# Designing a nanobody against a BsuPI domain-containing protein

The target is the intracellular proteinase inhibitor BsuPI domain-containing protein from Bacteroidota.

Target sequence: MLLFSSYTVTAQRGYTEFETEDNMMVMYRWQRATFFKKDSDAVLNLRVTNQNETAVNWTYIVGFYEKGILVYQSEKNQLCFKPGQTRRGGLAGLRFSLEGMKQEDTEKEGFAWDFVTFDVEEVDSCN

Starting nanobody, numbered sequentially rather than by an antibody scheme: DVQLVESGGGLVQPGGSLRLSCAASESQKTTKFMAWYRQGPGEQRELVAVILKDDRIFYADSVKGRFTISRDNAKNMVYLLMSNLRPEDTAVYYCNRLFRDPWGQGTQVTVSS

In silico complex, binder last:
């Protein structure tokens, strides 16, 4: 009962702006892998928009850090965006988790995430 | 292009101090992770200090209490104030947006009597 009204607004508000780099706007949010299981792993969900006037290939690696030390690194990913296109979700390769890491771990003072690789290449079109 | 230029290194006696500077190029975004690394002769590059986007700061145990990282976003600069320097602090020092290519050339710090 208490979980919904006062903390749902703060903890479950939509995506937070991370940063825009090379006209790629990155929004993120943390969610539990299984909503009803408080001890399920934390998942980083990205929502990314290509603000370039051209199609781009975006190459990226996500890292999680504890006090500046890399503790998780994603696979190298590449995703093509049409001009103005927003992509999100696991099928797009925009969900990340470290087995055993919980929501509360993402809230610790020393925790952070960022991109290890962030490379934008203009292309003629997405196939 | 992202370019970071390190400066302020030099030769100093044990117990001395140096202030390193890291200038971002014109195309830089300064709000990201900023970190100092060092690499001694024949050694791997190691993390020295990090300042997060929200200004939280962490240090390697070997330099805690002796080194201070700081940032001036208006000048697009990151600094490393090193005090009470020891011979084992001898290294090439690099700043970086944490695991981002490319790396700068670094600045040499030599601590010797």
């Amino acid at each position: 009962m208490l979980l919904f009204s006062s903390y749902t607004v703060t903890a479950q508000r939509g995506y937070t702006e991370f940063e825009t780099e090379d006209n790629m706007m990155v929004m993120y949010r943390w969610q539990r892998a299984t909503f009803f299981k408080k001890d399920s792993d934390a998942v980083l969900n990205l929502r990314v928009t290509n603000q370039n006037e051209t199609a781009v290939n975006w190459t990226y690696i996500v890292g999680f850090y504890e006090k500046g030390i890399l503790v998780y690194q994603s696979e190298k990913n590449q995703l093509c965006f049409k001009p103005g296109q927003t992509r999100r979700g696991g099928l797009a390769g925009l969900r990340f988790s470290l087995e055993g890491m919980k929501q509360e771990d993402t809230e610790k003072e020393g925790f952070a995430w960022d991109f290890v690789t962030f490379d934008v290449e203009e292309v003629d079109s997405c196939n | 292009d992202v370019q970071l230029v390190e400066s302020g290194g030099g030769l100093v006696q044990p117990g001395g101090s140096l202030r390193l500077s890291c200038a971002a190029s014109e195309s830089q975004k300064t709000t990201k992770f900023m970190a100092w690394y060092r690499q001694g002769p024949g050694e791997q590059r190691e993390l020295v200090a990090v300042i997060l986007k929200d200004d939280r700061i962490f240090y390697a145990d070997s330099v805690k209490g002796r080194f201070t990282i700081s940032r001036d976003n208006a000048k697009n600069m990151v600094y490393l104030l090193m005090s009470n320097l020891r011979p084992e602090d001898t290294a090439v020092y690099y700043c970086n947006r944490l695991f981002r290519d490319p790396w700068g050339q670094g600045t040499q710090v030599t601590v010797s009597s």

Every structure here, and every verdict on whether a mutation strengthens, weakens or preserves binding, is computed rather than measured.

## Candidate 1: K29T+L98W+F99V

K29T+L98W+F99V gives a poorer predicted binder than the starting design, which remains the running best. Before the change, the binder's Lys29 in CDR1 rests against target Glu21. In CDR3, Leu98 lies against target Tyr65, while Phe99 only grazes target Tyr65, Leu70 and Val116. The candidate cannot be placed reliably on the target, so its new contacts are unknown and no single mutation can be blamed.

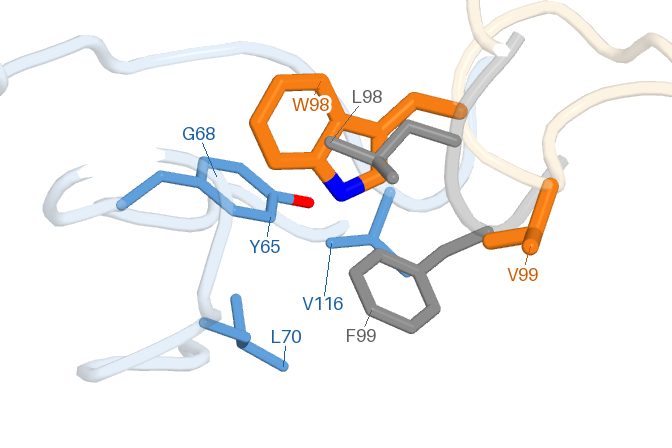
L98W and F99V beside target Tyr65, Leu70 and Val116, with old side chains in gray, new ones in orange and target residues in blue. Each close-up shows one of several predicted models, with close polar atoms joined by dashes; the description keeps to bonds found in a majority of the models.

## Candidate 2: R56W+F58Y+R97Y

The predicted effect of R56W+F58Y+R97Y is negative. In the running best, binder Arg56 in CDR2 hydrogen-bonds to the backbone of target Glu109, and binder Phe58 covers target Lys67, Glu109 and Gly110. Arg97 in CDR3 forms a salt bridge with target Glu21. Removing two positive charges beside acidic residues is a plausible cost, although there is no dependable model of the new complex to confirm it.

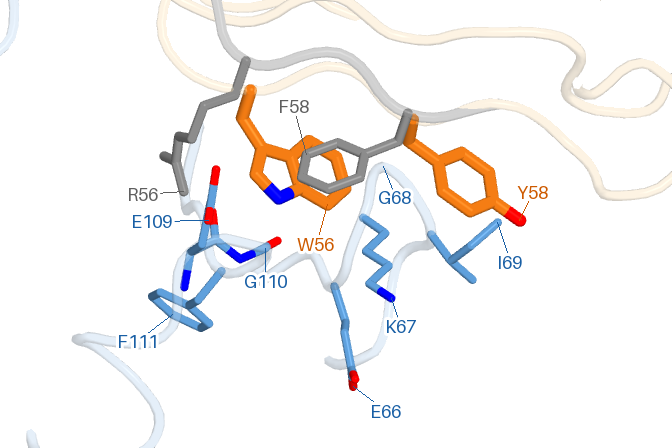
R56W and F58Y, with the candidate laid onto the earlier design's pose, near target Lys67, Glu109 and Gly110.

## Candidate 3: K29Y+F33L+F58Y

K29Y+F33L+F58Y underperforms the starting design in silico and is dropped. The binder's Phe33, in CDR1, originally sits against target Ala112 and Asp114. Leucine keeps that position hydrophobic but gives up the flat ring, while K29Y removes a positive charge next to target Glu21 and F58Y adds a hydroxyl. The candidate's placement is too uncertain to tell which change matters.

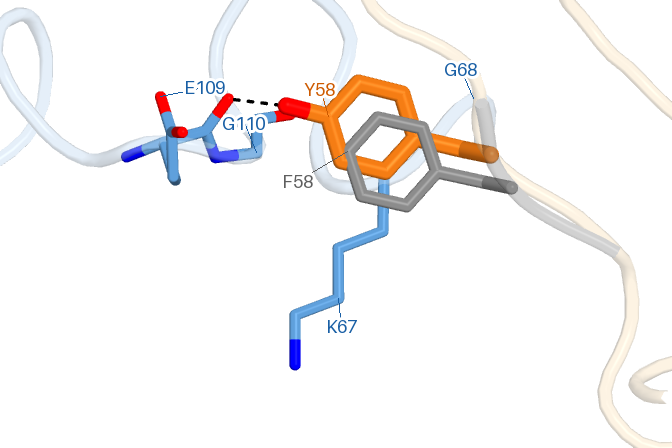
F58Y with target Lys67, Gly68, Glu109 and Gly110.

## Candidate 4: M34V

With M34V alone, the nanobody is predicted to bind more weakly, so methionine stays. The binder's Met34 belongs to CDR1 but makes no lasting contact with the target, and the valine version yields no trustworthy complex. Contacts therefore do not explain the loss. This side chain usually points into a nanobody's core, so a shorter, branched replacement may disturb the support beneath the loop.

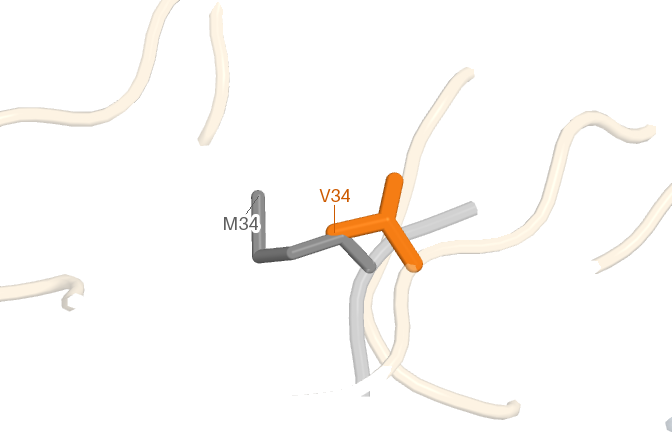
M34V, with no target residue close enough to be drawn.

## Candidate 5: T31V+F33M+F58M

The predicted effect of T31V+F33M+F58M is about neutral, and the starting design is kept. Binder position 31 has no stable target contact as either residue. The binder's Met33 preserves the contacts with target Ala112 and Asp114 and also reaches Tyr65. Its Met58, however, retains only target Gly110, and its Val50 loses touch with target Gly68. Gains and losses may roughly cancel.

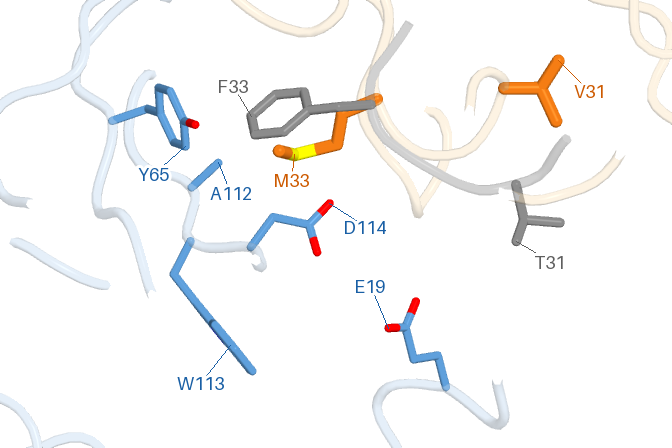
F33M and T31V near target Glu19, Tyr65, Ala112 and Asp114.

## Candidate 6: V50W

V50W makes a better predicted binder and becomes the running best. Valine at this CDR2 position touches only target Gly68. Tryptophan spreads across target Tyr65, Lys67 and Gly68 and onto a second segment, Gly110, Phe111 and Ala112. Glycine and alanine leave the backbone accessible, which probably suits a broad, flat indole ring.

The binder also shifts on the target. Its Lys29 gains a salt bridge to target Asp22, and its Lys53 gains one to target Asp114 along with packing against Glu19. In exchange, binder Lys32 loses its bridge to target Glu19, and binder Arg56 leaves target Glu109. One mutation can thus rearrange contacts well beyond its own site.

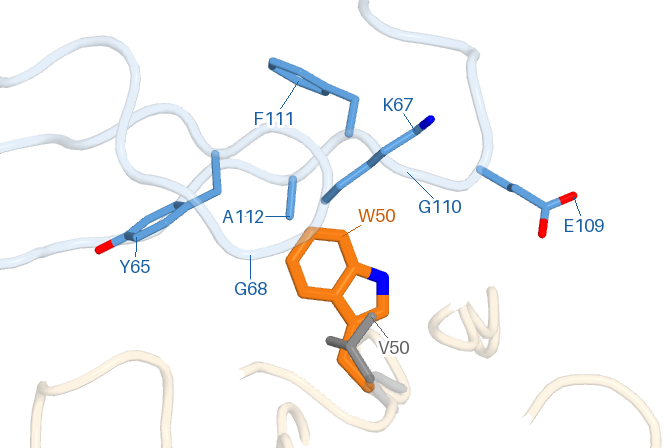
V50W, with the old binder laid onto the new pose, among target Tyr65, Lys67, Gly68, Gly110, Phe111 and Ala112.

## Candidate 7: W50F+R56Y+L98I

W50F+R56Y+L98I is predicted to bind far more weakly than the V50W design and is discarded. Phenylalanine offers a smaller ring to the patch that binder Trp50 covers. The other mutations replace binder Arg56, now hydrogen-bonded to the backbone of target Lys108, and binder Leu98, which meets target Tyr65 through packing and a backbone hydrogen bond. Reduced coverage at position 50 is a reasonable suspect, but the new arrangement is unresolved.

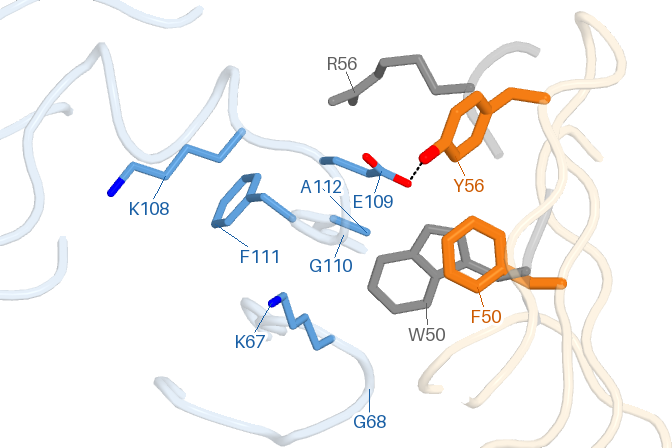
W50F and R56Y near target Gly68, Lys108, Gly110 and Ala112.

## Candidate 8: F33Y+L52G+I57L

F33Y+L52G+I57L is a poorer predicted binder than the running best. There, binder Phe33 leans on target Asp114, while in CDR2 Leu52 contacts target Ala112 and Ile57 just brushes target Glu109. Glycine at 52 deletes a hydrophobic partner for that alanine and may loosen the loop. This remains an inference, since the candidate has no well-defined position on the target.

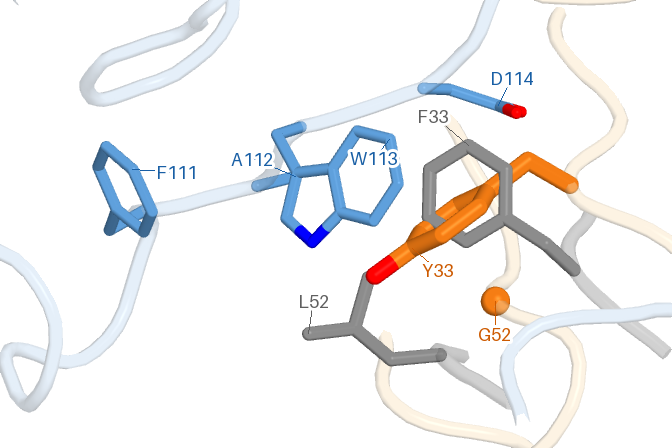
F33Y and L52G beside target Phe111, Ala112, Trp113 and Asp114.

## Candidate 9: W50I+L98S+R100N

For W50I+L98S+R100N, the predicted effect is strongly negative. The binder gives up the indole of Trp50, the leucine against target Tyr65, and Arg100 in CDR3, which forms salt bridges with target Glu19, Glu21 and Asp114. No reliable complex emerges. Losing hydrophobic surface and charge pairing together could account for the drop, but their shares cannot be separated.

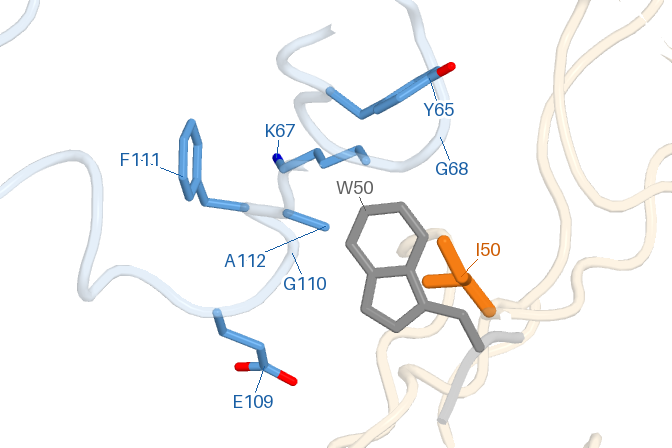
W50I with target Tyr65, Gly68, Gly110 and Ala112.

## Candidate 10: K53S+F58E+R100Y

K53S+F58E+R100Y underperforms by a wide margin in silico. In the running best, the binder's Lys53 and Arg100 both pair with target Glu19 and Asp114, and both become neutral here. F58E also puts a negative charge where the binder's ring lay against target Lys67, Glu109 and Gly110. The new contacts cannot be assigned, but a poorer electrostatic match to this largely acidic surface is a plausible reading.

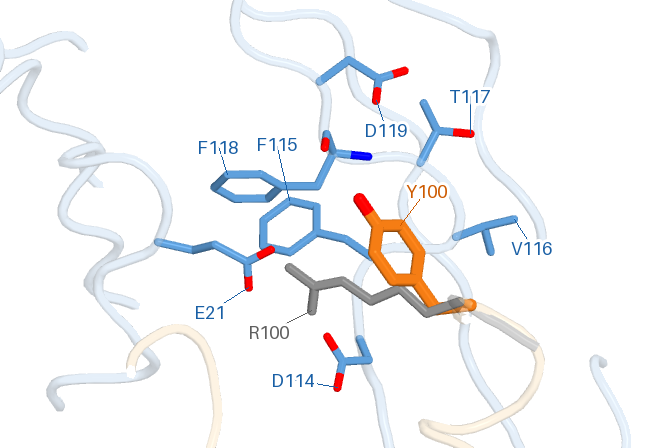
R100Y, with the candidate laid onto the earlier design's pose, near target Glu21, Asp114, Val116 and Phe118.

## Candidate 11: W50V+F58Y+L98G

W50V+F58Y+L98G is a much poorer predicted binder, and the V50W design stays in place. Returning binder position 50 to valine undoes the gain of candidate 6, which may be explanation enough. F58Y adds a hydroxyl near target Glu109, and L98G removes the side chain beside target Tyr65. Without a credible bound structure or separate tests, their effects cannot be read from this result.

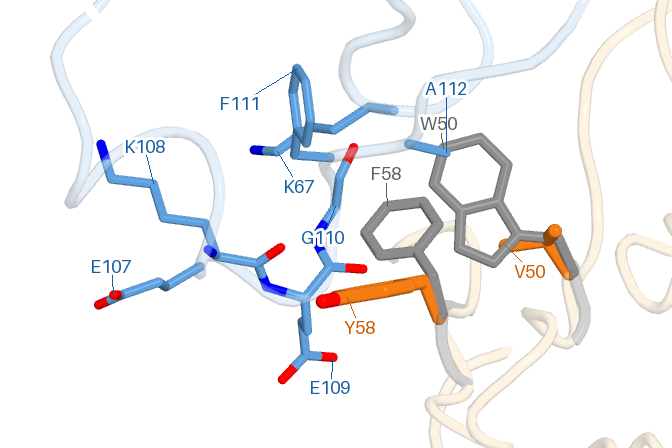
W50V and F58Y, with the candidate laid onto the earlier design's pose, beside target Lys67, Glu109, Gly110 and Ala112.

## Candidate 12: F33Y+L98R+R100N

The nanobody carrying F33Y+L98R+R100N is predicted to bind more weakly. Its Arg98 trades leucine's contacts with target Tyr65 for salt bridges to Glu19 and Glu21, while its Phe99 settles against that tyrosine. Binder Asn100 touches target Val116 but makes none of the former arginine's bridges. Binder Tyr33 hardly reaches target Asp114, and binder Lys29 loses its bridge to target Asp22. Moving the charge along CDR3 appears to recover only part of what is given up.

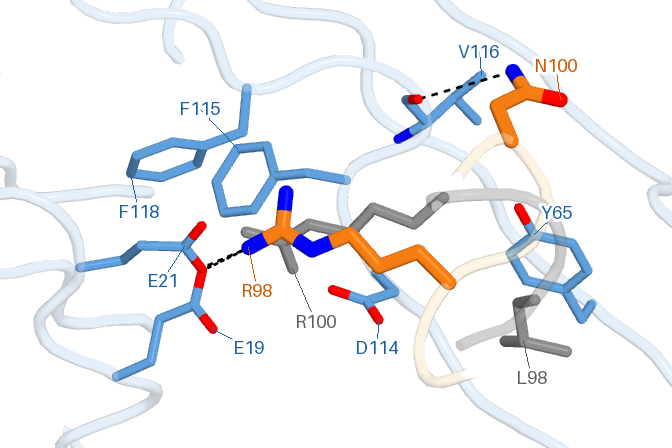
L98R and R100N among target Glu19, Glu21, Tyr65, Asp114 and Val116.

## Candidate 13: F33Y+R56M+I57F

F33Y+R56M+I57F has a large negative predicted effect. The binder gains a hydroxyl on the ring beside target Asp114, loses the arginine that hydrogen-bonds to the backbone of target Lys108, and takes on bulk at position 57, on the fringe of the interface. The modelled complex is unreliable, and the modest contacts of the original residues do not explain so large a loss.

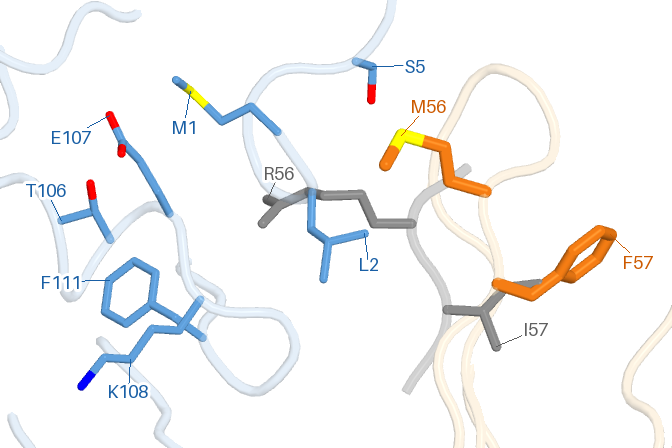
R56M and I57F near target Met1, Leu2, Glu107, Lys108 and Phe111.

## Candidate 14: F33K+L98V+R100L

In silico, F33K+L98V+R100L underperforms the V50W design and is not kept. New salt bridges do form, from binder Lys33 to target Asp114 and from binder Lys64 to target Glu109, and the binder's Val98 and Phe99 both contact target Tyr65. Yet binder Leu100 merely skims target Phe115 in place of arginine's bridges, and the hydrogen bonds from binder positions 56 and 98 disappear. New ion pairs have to be weighed against the contacts lost with them.

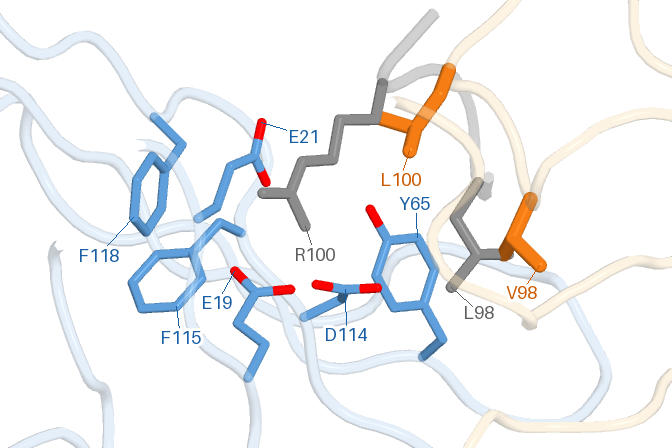
R100L and L98V with target Glu19, Glu21, Tyr65, Asp114 and Phe115.

## Candidate 15: K32R+F58Y+L98G

K32R+F58Y+L98G is predicted to bind far more tightly, and all three mutations join V50W in the running best. In CDR1, Lys32 has no persistent partner, whereas Arg32 forms salt bridges with target Glu19 and Asp114 and lies against Phe115 and Phe118. Its flat guanidinium group seems well suited to a site that mixes carboxylates with aromatic rings.

The binder shifts again. Its Gly98 gives up target Tyr65 and makes a backbone-to-backbone hydrogen bond with target Leu70, perhaps because glycine allows a closer approach. Binder Tyr58 keeps target Glu109 and Gly110 but not Lys67. Binder Trp50 withdraws from target Tyr65, Gly68 and Phe111, while binder Phe33 takes over the first two and framework Tyr37 hydrogen-bonds to the backbone of target Gly68.

Candidate 11 also contains F58Y+L98G, but with Val50 and Lys32. Mutations found in a losing combination can therefore belong to a winning one, although none of these three is isolated as the cause of the gain.

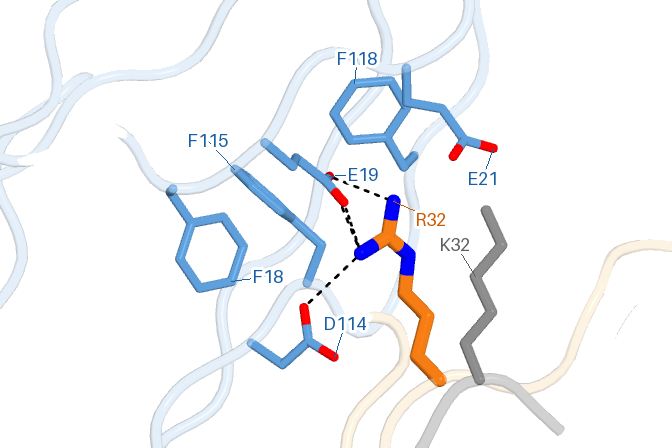
K32R, with the old binder laid onto the new pose, among target Glu19, Glu21, Asp114, Phe115 and Phe118.

## Candidate 16: D55G+F99G+R100L

The predicted effect of D55G+F99G+R100L is positive, making it the running best. After the preceding shift, binder Arg100 lies against target Leu70 with no salt bridges. Leucine keeps that contact with a better hydrophobic match, which may be why R100L is acceptable here after accompanying a loss in candidate 14.

Binder Gly99 only grazes target Gly68 and Ile69, where phenylalanine rested on Ile69. Binder position 55 has no regular contact before or after, though removing its negative charge might help near an acidic target. The contacts alone do not clearly explain the gain.

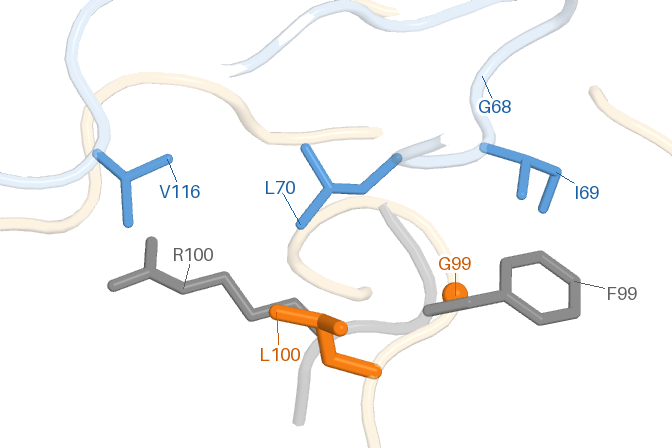
R100L and F99G beside target Gly68, Ile69, Leu70 and Val116.

## Candidate 17: T30K+F33L+W50V

T30K+F33L+W50V is a far poorer predicted binder and is set aside. As the binder repositions, its previously idle position 30 gains contacts that include a salt bridge to target Asp22 and a hydrogen bond to the backbone of target Phe118. Binder Lys53 also gains a bridge to target Glu19.

However, binder Val50 touches only target Gly68, abandoning tryptophan's packing on Gly110 and Ala112 and its hydrogen bond to the Gly110 backbone. Binder Leu33 no longer reaches target Gly68, binder Tyr37 loses its hydrogen bond there, and binder Arg32 loses its bridge to target Glu21. The added polar contacts apparently cannot offset these losses.

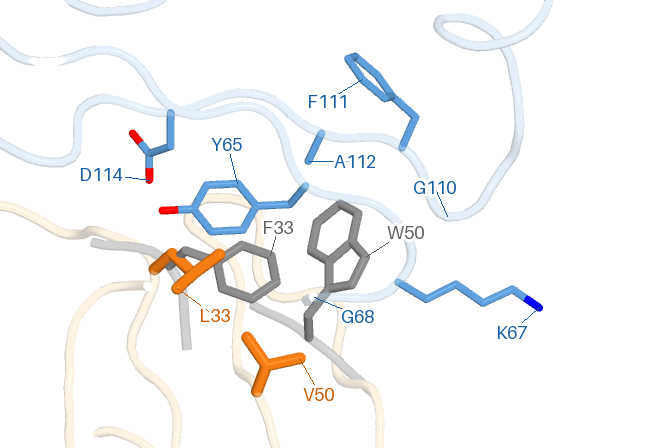
F33L and W50V near target Tyr65, Gly68, Gly110, Ala112 and Asp114.

## Candidate 18: T31L+W50V+D101G

With T31L+W50V+D101G, predicted binding is much weaker than for the running best. Binder positions 31 and 101 make no consistent target contact in either form, so suspicion falls on Val50, which again reaches only target Gly68. The binder moves, losing Tyr37's hydrogen bond, Leu47's contact with target Lys67 and Leu52's with target Ala112. Its Lys53 gains a bridge to target Glu19 and its Leu100 meets target Val116, evidently without making up the difference.

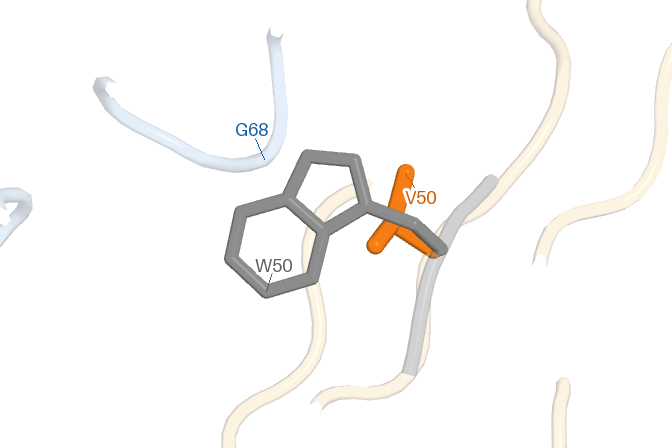
W50V, with the old binder laid onto the new pose, beside target Gly68.

## Candidate 19: F33L

F33L alone has a strongly negative predicted effect, so phenylalanine stays. Binder Leu33 keeps target Tyr65 and adds a backbone hydrogen bond to Asp114, but loses Gly68. Binder Trp50 returns to target Tyr65, Gly68 and Phe111 while losing its hydrogen bond to Gly110, and binder Leu100 leaves target Leu70. This single mutation isolates the importance of Phe33 in this design, and suggests that its ring also holds other binder residues in register.

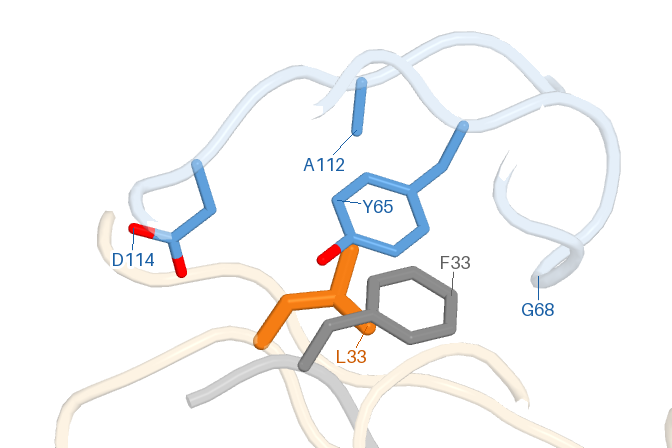
F33L with target Tyr65, Gly68, Ala112 and Asp114.

## The final design

The overall best is candidate 16, which carries K32R+V50W+D55G+F58Y+L98G+F99G+R100L. It is predicted to bind far more tightly than the starting nanobody, and its interface is modelled with confidence.

Final sequence: DVQLVESGGGLVQPGGSLRLSCAASESQKTTRFMAWYRQGPGEQRELVAWILKDGRIYYADSVKGRFTISRDNAKNMVYLLMSNLRPEDTAVYYCNRGGLDPWGQGTQVTVSS

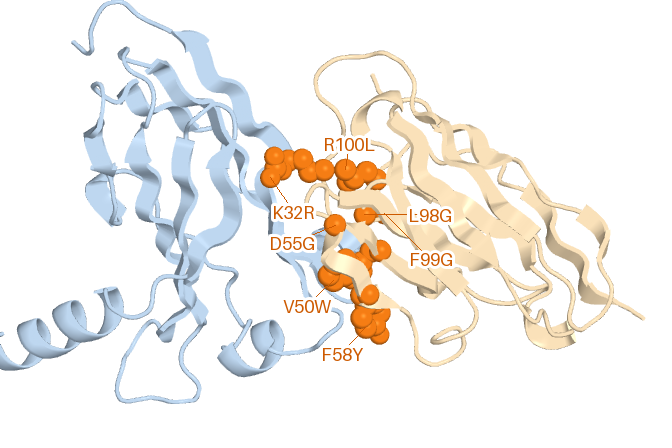
The whole final complex, with the target in pale blue, the binder in pale orange and side chains that differ from the start as orange spheres.

## What this target wants from a binder

The predictions favor aromatic rings over the target's loops at Gly68 and Gly110. Binder Trp50 covers target Gly110 and Ala112 and hydrogen-bonds to the backbone, while binder Phe33 covers target Tyr65 and Gly68. Both choices are supported by single mutations. The binder's Tyr37, Leu47, Leu52 and Tyr58 complete the packing around them.

They also favor positive side chains that can reach the target's acids. Binder Arg32 engages target Glu19, Glu21 and Asp114, while binder Lys29, Lys53 and Lys64 pair with target Asp22, Glu21 and Glu109, respectively. At target Leu70, the favored CDR3 offers the backbone of Gly98 and the hydrophobic side chain of Leu100. Arg32, Gly98 and Leu100 all arrive in combinations, so their individual value is less certain.

The predictions argue against shrinking binder Trp50, since every candidate that does so fares much worse. They also disfavor leucine at binder position 33, valine at 34, and removing a positive charge while it is engaged in salt bridges. Because the binder's placement can shift, the side chain favored at a position depends on what it faces in the current design.